The target is a MafI family immunity protein from Oscillatoriaceae, possibly just one domain of it.

Target sequence: MLNYKIVENKLNNALSLAEGMLPKEYIDMVRSDIEQGGEWVLAFETLCDCLIDQNLPISQQFYEILTEIASLLNLKDRHRLEMLKPLVSRQ

Starting nanobody (VHH): QVQLQESGGGLVQPGGSLRLSCAASGSTSRIKDMGWYRQAPGKQRELVAAIILMRRTDYADSVKGRFTISRDNAKNTVYLQMNSLKPEDTAVYYCTAKYSAYSPPYWGQGTQVTVSS

Backbone model:
């Protein structure tokens, strides 16, 4: 059974890490997906697509949070995580 | 559901200009990408211009510097300003909208643009 509170908390955590990285309009877009009736898959996809678009280094911790969200959402397609993996910075 | 309504097509001389409009209605708050494709007779549909994640513009090489895509967020409307039109731009132009990069697009009915002397 999907625990919506856990998924939402993880998504808000990931969004908080992104706030120093992404333009405000991207942050607002992802936040809107989270708040509009539990569009958690769409929110995850939007966040990942924004990170890929900006092509900025992400921390190992951030990547692990995204991987966990994908698992909690039971997402079979890991294409976005594969595209993000090269952006993971060392250290 | 999203419905797309195109307008602004027509007949124009080479070197002329047209402005296409596409108004989105329905579940528009989820739309992340909007754009324009075109299809000339006997050819495959091709990307002309897009606004990605409501911000980043992308253009086909053949239209760079001549066409400009823009949007009006309050009206959920995307525009294509087409300048310096050539006969090769003759096509049906289709508006598209997507919820995410890999979701199936919604399509408009298309509007004819004919560039002929």
């Amino acid at each position: 059974m999907l625990n919506y509170k856990i998924v939402e908390n993880k998504l808000n955590n990931a969004l908080s890490l992104a706030e120093g990285m992404l333009p405000k309009e991207y942050i607002d877009m992802v936040r809107s997906d989270i708040e509009q009736g539990g569009e958690w898959v769409l929110a995850f996809e939007t966040l990942c697509d924004c990170l890929i678009d900006q092509n900025l280094p992400i921390s190992q911790q951030f990547y692990e949070i995204l991987t966990e969200i994908a698992s909690l959402l039971n997402l079979k397609d890991r294409h976005r995580l594969e595209m993000l993996k090269p952006l993971v910075s060392r250290q | 559901q999203v419905q797309l309504q195109e307008s602004g097509g027509g007949l124009v001389q080479p070197g002329g200009s047209l402005r296409l409009s596409c108004a989105a209605s329905g579940s528009t708050s989820r739309i992340k990408d909007m754009g324009w494709y075109r299809q000339a007779p006997g050819k495959q549909r091709e990307l002309v211009a897009a606004i990605i994640l409501m911000r980043r513009t992308d253009y086909a090489d053949s239209v760079k510097g001549r066409f400009t895509i823009s949007r009006d967020n309050a009206k959920n409307t995307v525009y294509l300003q087409m300048n310096s039109l050539k006969p090769e731009d003759t096509a049906v132009y289709y508006c598209t909208a997507k919820y995410s990069a890999y979701s199936p697009p919604y399509w408009g009915q298309g509007t004819q643009v004919t560039v002929s002397s």

All structures and binding effects described here are computed predictions, not measurements.

## Mutant 1: R30K

Arg30 sits in the binder's CDR1 (numbering is sequential along each chain), where it forms a salt bridge with target Glu39 and rests against Leu42. Changing it to lysine is predicted to be beneficial. Lys30 keeps both interactions and also packs against Glu39, so the slimmer side chain probably fits better while supplying the same charge. This becomes the working design.

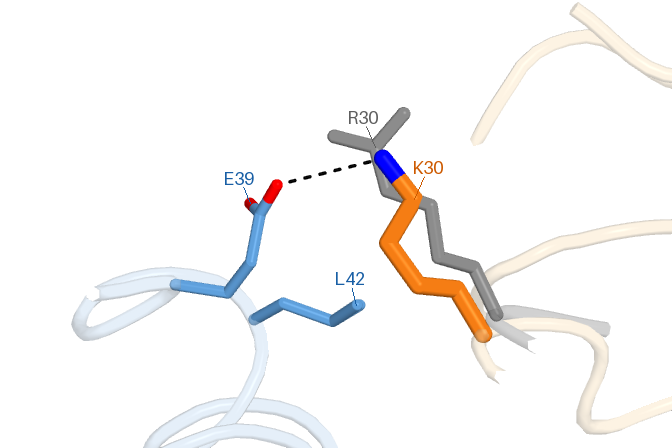
R30K beside target Glu39 and Leu42, with the old side chain gray, the new one orange and target residues blue. Here and below, any dashes link polar atoms that lie close in one sampled model; the description keeps to bonds found in a majority of the models.

## Mutant 2: S29R

Next door in CDR1, binder Ser29 only grazes target Ser32 and Gln36. With arginine here, computed binding goes down.

Arg29 takes over the Glu39 salt bridge and the packing against Glu39 and Leu42. Binder Lys30 loses those contacts and shifts to target Ser32, while binder Lys32 gains a hydrogen bond to Thr46. The new cation seems to compete for a site that was already well served, and it is not kept.

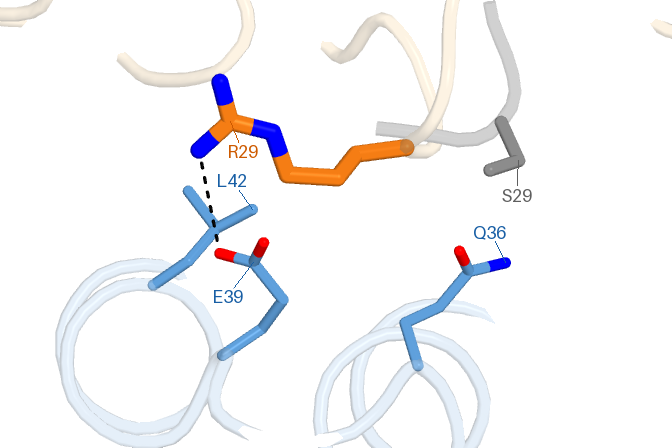
S29R with target Gln36, Glu39 and Leu42.

## Mutant 3: Y102E

In the working design, CDR3's Tyr102 hydrogen-bonds to target His79 and lies against His79 and Arg80. Glutamate is predicted to be strongly deleterious. It makes a salt bridge with Arg80, but the hydrogen bond and packing disappear. An exposed charge pair is probably poor compensation for a broad aromatic surface, so tyrosine stays.

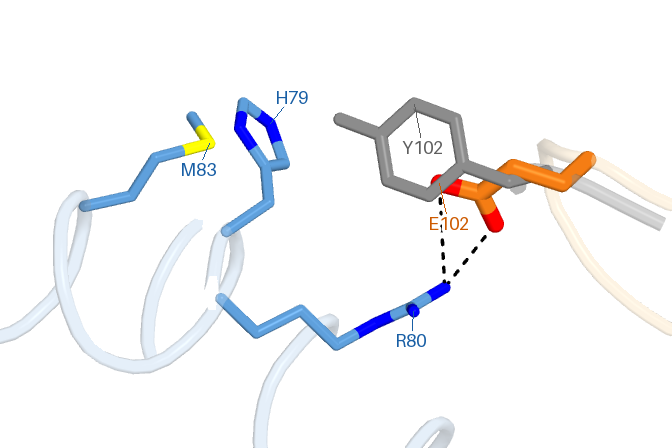
Y102E with target His79, Arg80 and Met83.

## Mutant 4: S29G and L53I

Binder Ser29 has just its light contact with target Ser32 and Gln36, whereas CDR2's Leu53 nestles among target Tyr26, Met29, Asp49, Cys50 and Asp53. Computed binding falls sharply for the pair, and no reliable bound arrangement emerges. Glycine could loosen CDR1, and isoleucine branches closer to the backbone than leucine, but this mutant cannot separate those effects.

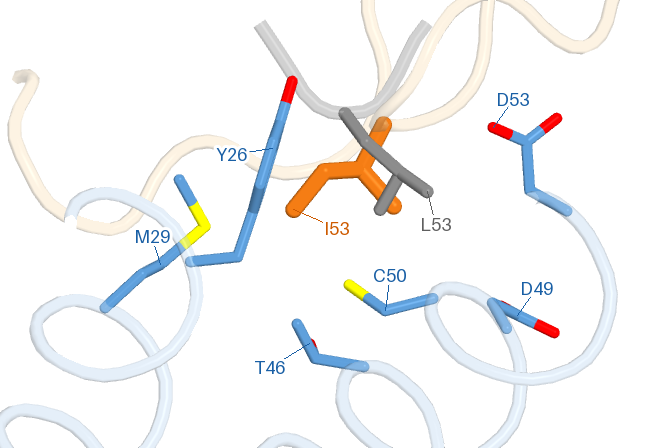
L53I among target Tyr26, Met29, Thr46, Asp49, Cys50 and Asp53.

## Mutant 5: K30R and R56K

This mutant restores arginine at binder position 30, by target Glu39 and Leu42, and replaces CDR2's Arg56, which forms a salt bridge with target Asp53. The combination is predicted to be highly deleterious, leaving the binder's placement uncertain.

The starting design had a modelled interface with Arg30, which casts suspicion on R56K. Lysine may lack the reach or hydrogen-bonding geometry that Asp53 calls for, although undoing R30K presumably costs something too.

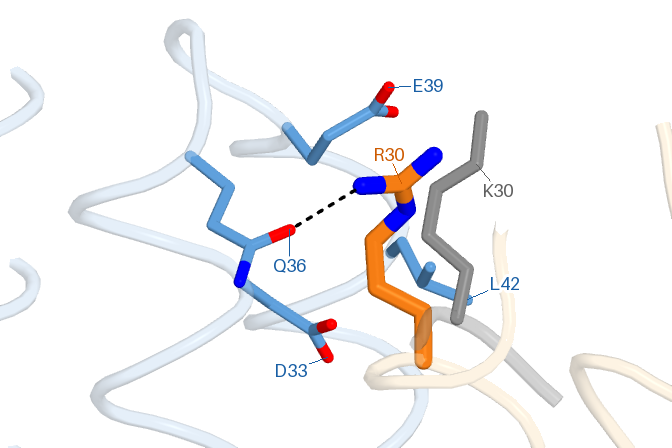
K30R with target Asp33, Gln36, Glu39 and Leu42.

## Mutant 6: L53M and Y102E

Methionine replaces binder Leu53 in the patch around target Tyr26 and Cys50, and glutamate replaces Tyr102 against His79 and Arg80. Computed binding goes far down, with no trustworthy complex to inspect. Y102E was already very costly alone, so this says little about methionine.

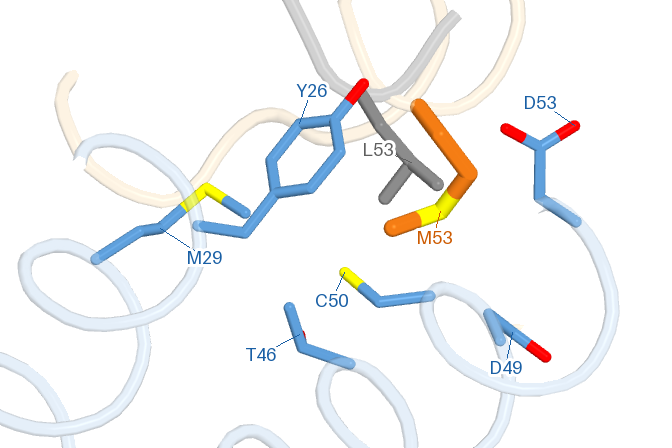
L53M among target Tyr26, Met29, Thr46, Asp49, Cys50 and Asp53.

## Mutant 7: K30Y and K32I

Both CDR1 lysines change here. Lys30 pairs with target Glu39, while Lys32 lies along target Met29 and Thr46 and forms a salt bridge with Asp33. The predicted effect is severely deleterious, and the binder finds no convincing position. Neither replacement can pair with a carboxylate, a likely problem on this acidic surface, though each mutation's share is unknown.

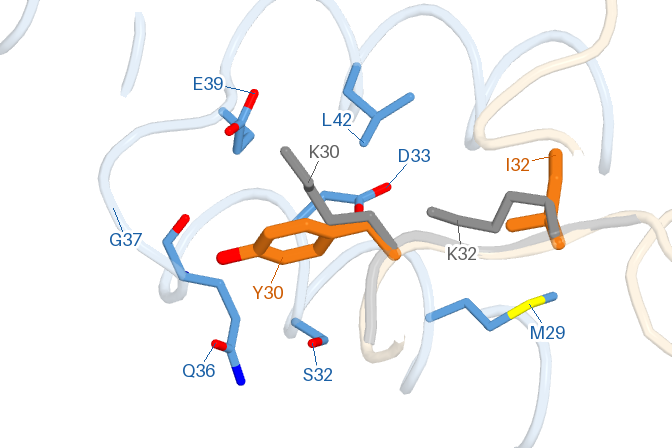
K30Y and K32I laid onto the working design's pose, near target Met29, Asp33, Glu39 and Leu42.

## Mutant 8: K32R

Binder Lys32 alone becomes arginine, retaining a positive charge at the position that meets target Asp33, Met29 and Thr46. Computed binding drops steeply, and the complex cannot be modelled with confidence. Charge alone is apparently insufficient. The broad guanidinium group may not fit where lysine's narrow chain does.

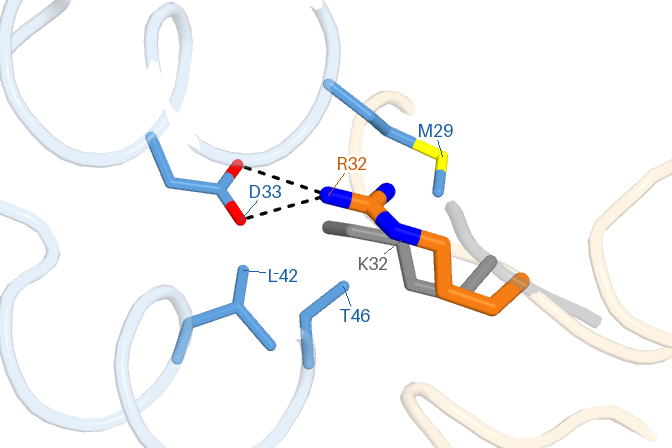
K32R with target Met29, Asp33, Leu42 and Thr46.

## Mutant 9: K32T

The same binder lysine, spanning target Met29 and Thr46 to reach Asp33, now becomes a short, polar threonine. This is predicted to be strongly deleterious, again without a dependable binding mode. Threonine has neither the length nor the charge for the salt bridge. Together with K32R, that suggests the site needs lysine's combination of reach, charge and slenderness.

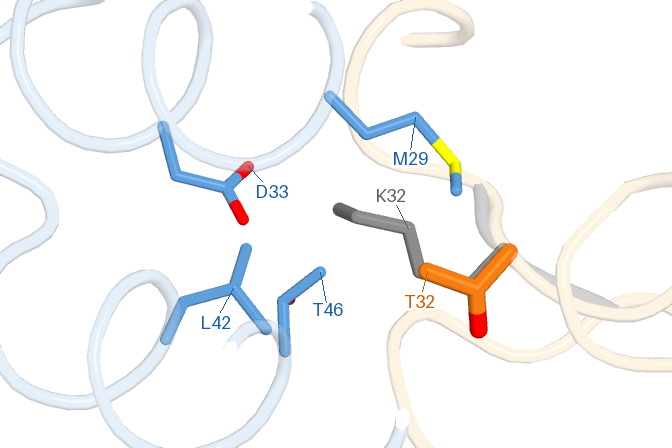
K32T laid onto the working design's pose, with target Met29, Asp33, Leu42 and Thr46.

## Mutant 10: L53G and Y99V

Binder Leu53 loses the side chain that fills the patch around target Tyr26 and Cys50, and CDR3's Tyr99, which brushes target Leu42, becomes valine. Computed binding goes down heavily and the docking is unresolved. Glycine would leave the leucine's space empty, which is a plausible cause, but Y99V may contribute as well.

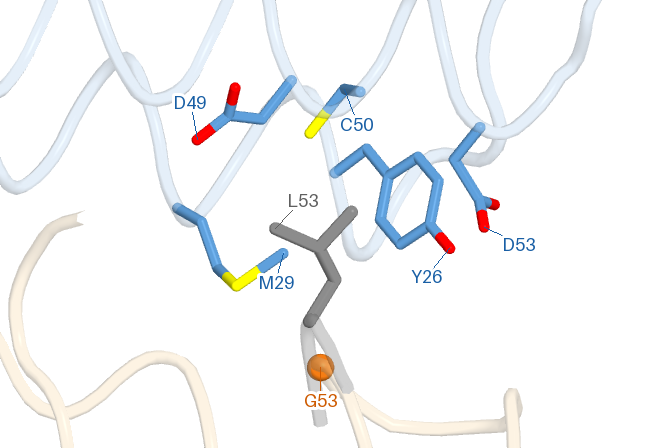
L53G laid onto the working design's pose, with target Tyr26, Met29, Asp49, Cys50 and Asp53.

## Mutant 11: S29G and Y99E

These binder residues are both marginal contacts, Ser29 near target Ser32 and Gln36, and Tyr99 near Leu42. Changing them together is predicted to be very deleterious, and no credible complex results. The original contacts don't explain so large a loss. Altered loop shapes, or an extra negative charge near an acidic target, are possibilities.

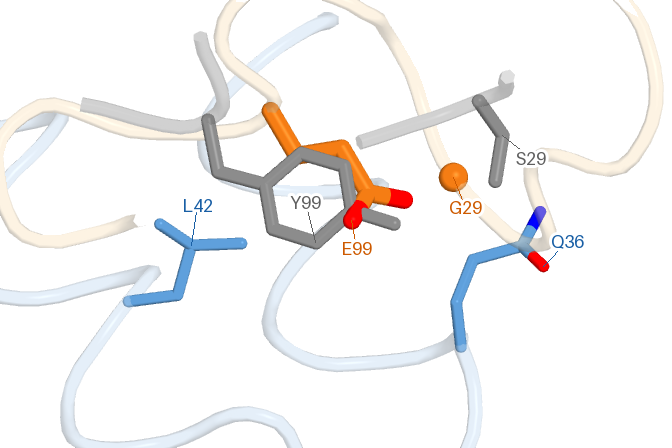
S29G and Y99E laid onto the working design's pose, with target Gln36 and Leu42.

## Mutant 12: M54Y

Met54 in CDR2 rests on target Met29. When it becomes tyrosine, computed binding goes down. Tyr54 still contacts Met29, so the contacts offer no clear explanation, though a rigid ring may adapt less well than a flexible chain. The working design still carries only R30K.

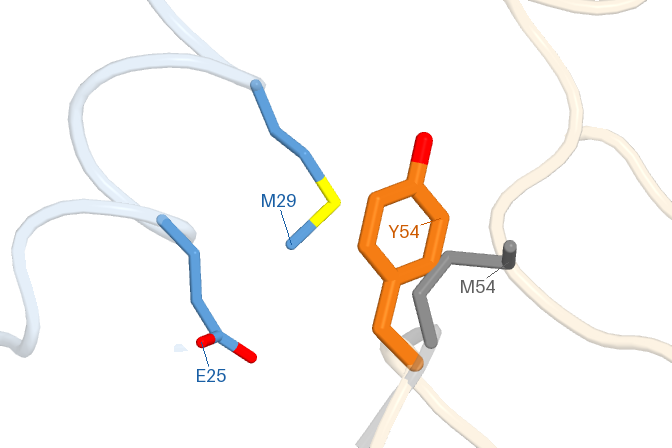
M54Y with target Glu25 and Met29.

## Mutant 13: S100G and Y102R

In CDR3, Ser100 hydrogen-bonds to target Glu45, and Tyr102 engages His79 and Arg80. Replacing both is predicted to be strongly deleterious, with the binder's orientation left in doubt. Glycine removes the serine hydroxyl, while arginine removes the ring and puts a positive charge near target Arg80. Either could account for the loss.

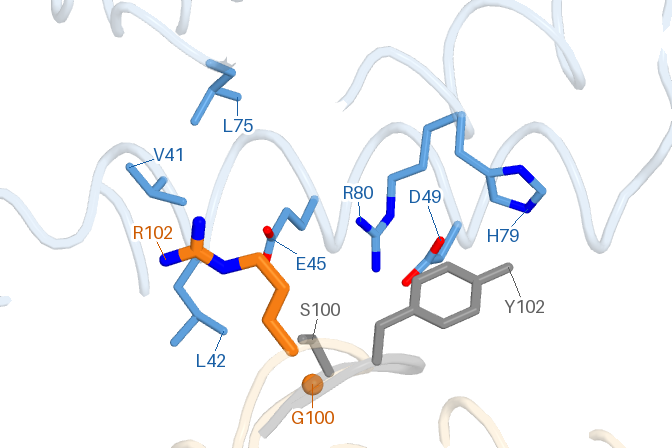
S100G and Y102R near target Leu42, Glu45, Asp49, His79 and Arg80.

## Mutant 14: M54R and A101R

Arginine replaces both binder Met54, which rests on target Met29, and CDR3's Ala101, which makes only glancing contact with target Asp49 and Arg80. Computed binding goes up, and this becomes the working design.

Arg54 keeps the packing against Met29, and Arg101 makes a backbone hydrogen bond to Asp49. Over in CDR1, Ser29 gains a hydrogen bond to target Gln36. Neither arginine forms a salt bridge, so the gain may reflect better seating of the loops or general attraction to the acidic surface. Neither mutation was tried alone, so the credit belongs to the pair.

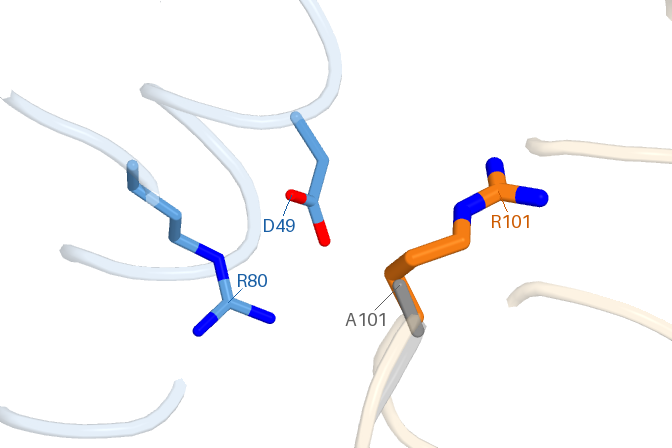
A101R with target Asp49 and Arg80.

## Mutant 15: L53I

Isoleucine is now tried by itself in the updated working design, where binder Leu53 still touches target Tyr26, Met29, Asp49, Cys50 and Asp53. The mutation is predicted to be highly deleterious.

Ile53 keeps the other contacts but loses Met29, and binder Arg101 loses its backbone hydrogen bond to Asp49. The isomers are similarly hydrophobic, so shape is the likely issue: moving the branch point may disturb both the local fit and the seating of CDR3.

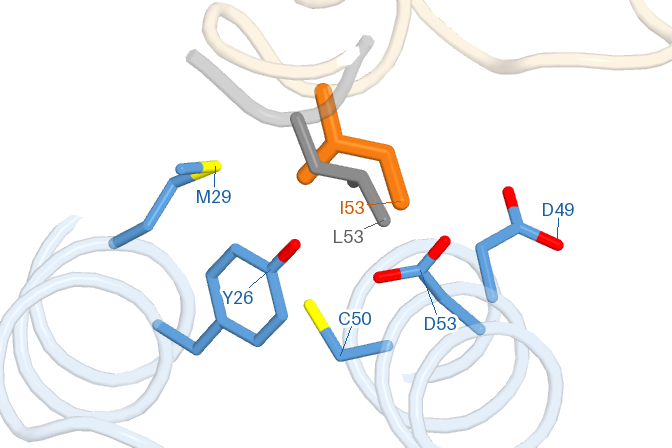
L53I with target Tyr26, Met29, Asp49, Cys50 and Asp53.

## Mutant 16: L53F and R55L

Phenylalanine replaces binder Leu53 in the same patch. Leucine replaces CDR2's Arg55, which lies against target Pro23 and Tyr26 and forms a salt bridge with Glu25. Computed binding goes down sharply.

Phe53 touches the same residues as leucine did, and Leu55 retains Pro23 and Tyr26, but the Glu25 salt bridge is gone. In CDR3, Ser100 gains a hydrogen bond to target Arg80, and Arg101 trades its backbone hydrogen bond to Asp49 for a salt bridge with target Asp53. The lost Glu25 pairing, crowding by the ring, or both may outweigh these additions.

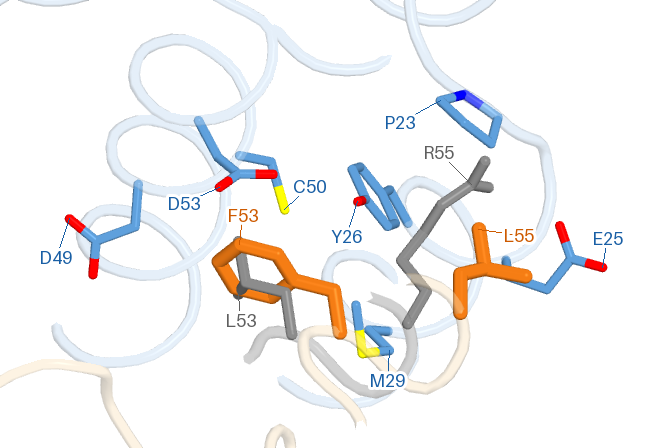
L53F and R55L with target Pro23, Glu25, Tyr26, Met29, Asp49, Cys50 and Asp53.

## What this target wants

The best design is mutant 14, carrying R30K, M54R and A101R. Its predicted binding is far better than the starting nanobody's, and the modelled interface is moderately confident.

Final sequence: QVQLQESGGGLVQPGGSLRLSCAASGSTSKIKDMGWYRQAPGKQRELVAAIILRRRTDYADSVKGRFTISRDNAKNTVYLQMNSLKPEDTAVYYCTAKYSRYSPPYWGQGTQVTVSS

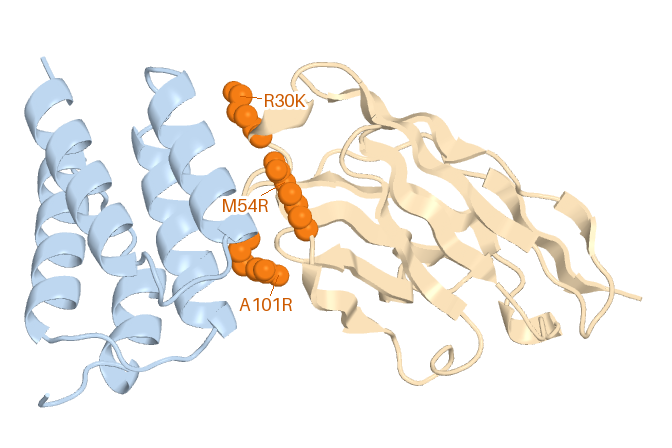
The final complex, with the target pale blue, the binder pale orange and side chains that differ from the start as orange spheres.

The predictions favor a positively charged binder with closely fitted side chains on this acidic, mostly helical surface. In CDR1, that means lysine at 30 for target Glu39 and Leu42, lysine at 32 for Asp33, and serine at 29 beside Gln36.

In CDR2, they favor leucine at 53 against target Tyr26, Met29 and Cys50. Arg55 and Arg56 are worth keeping for target Glu25 and Asp53, although each was only changed alongside another residue. Position 54 appears to suit a long, flexible chain on target Met29, with arginine favored together with Arg101 near Asp49. CDR3 also supplies Ser100's hydroxyl to target Glu45 and Tyr102's ring and hydroxyl to the His79 and Arg80 patch.

The predictions argue against a competing arginine at binder position 29, tyrosine at 54, and trading Tyr102's packing for a salt bridge. They also warn against assuming that similar residues are interchangeable, since K32R and L53I each carry a large computed cost on their own.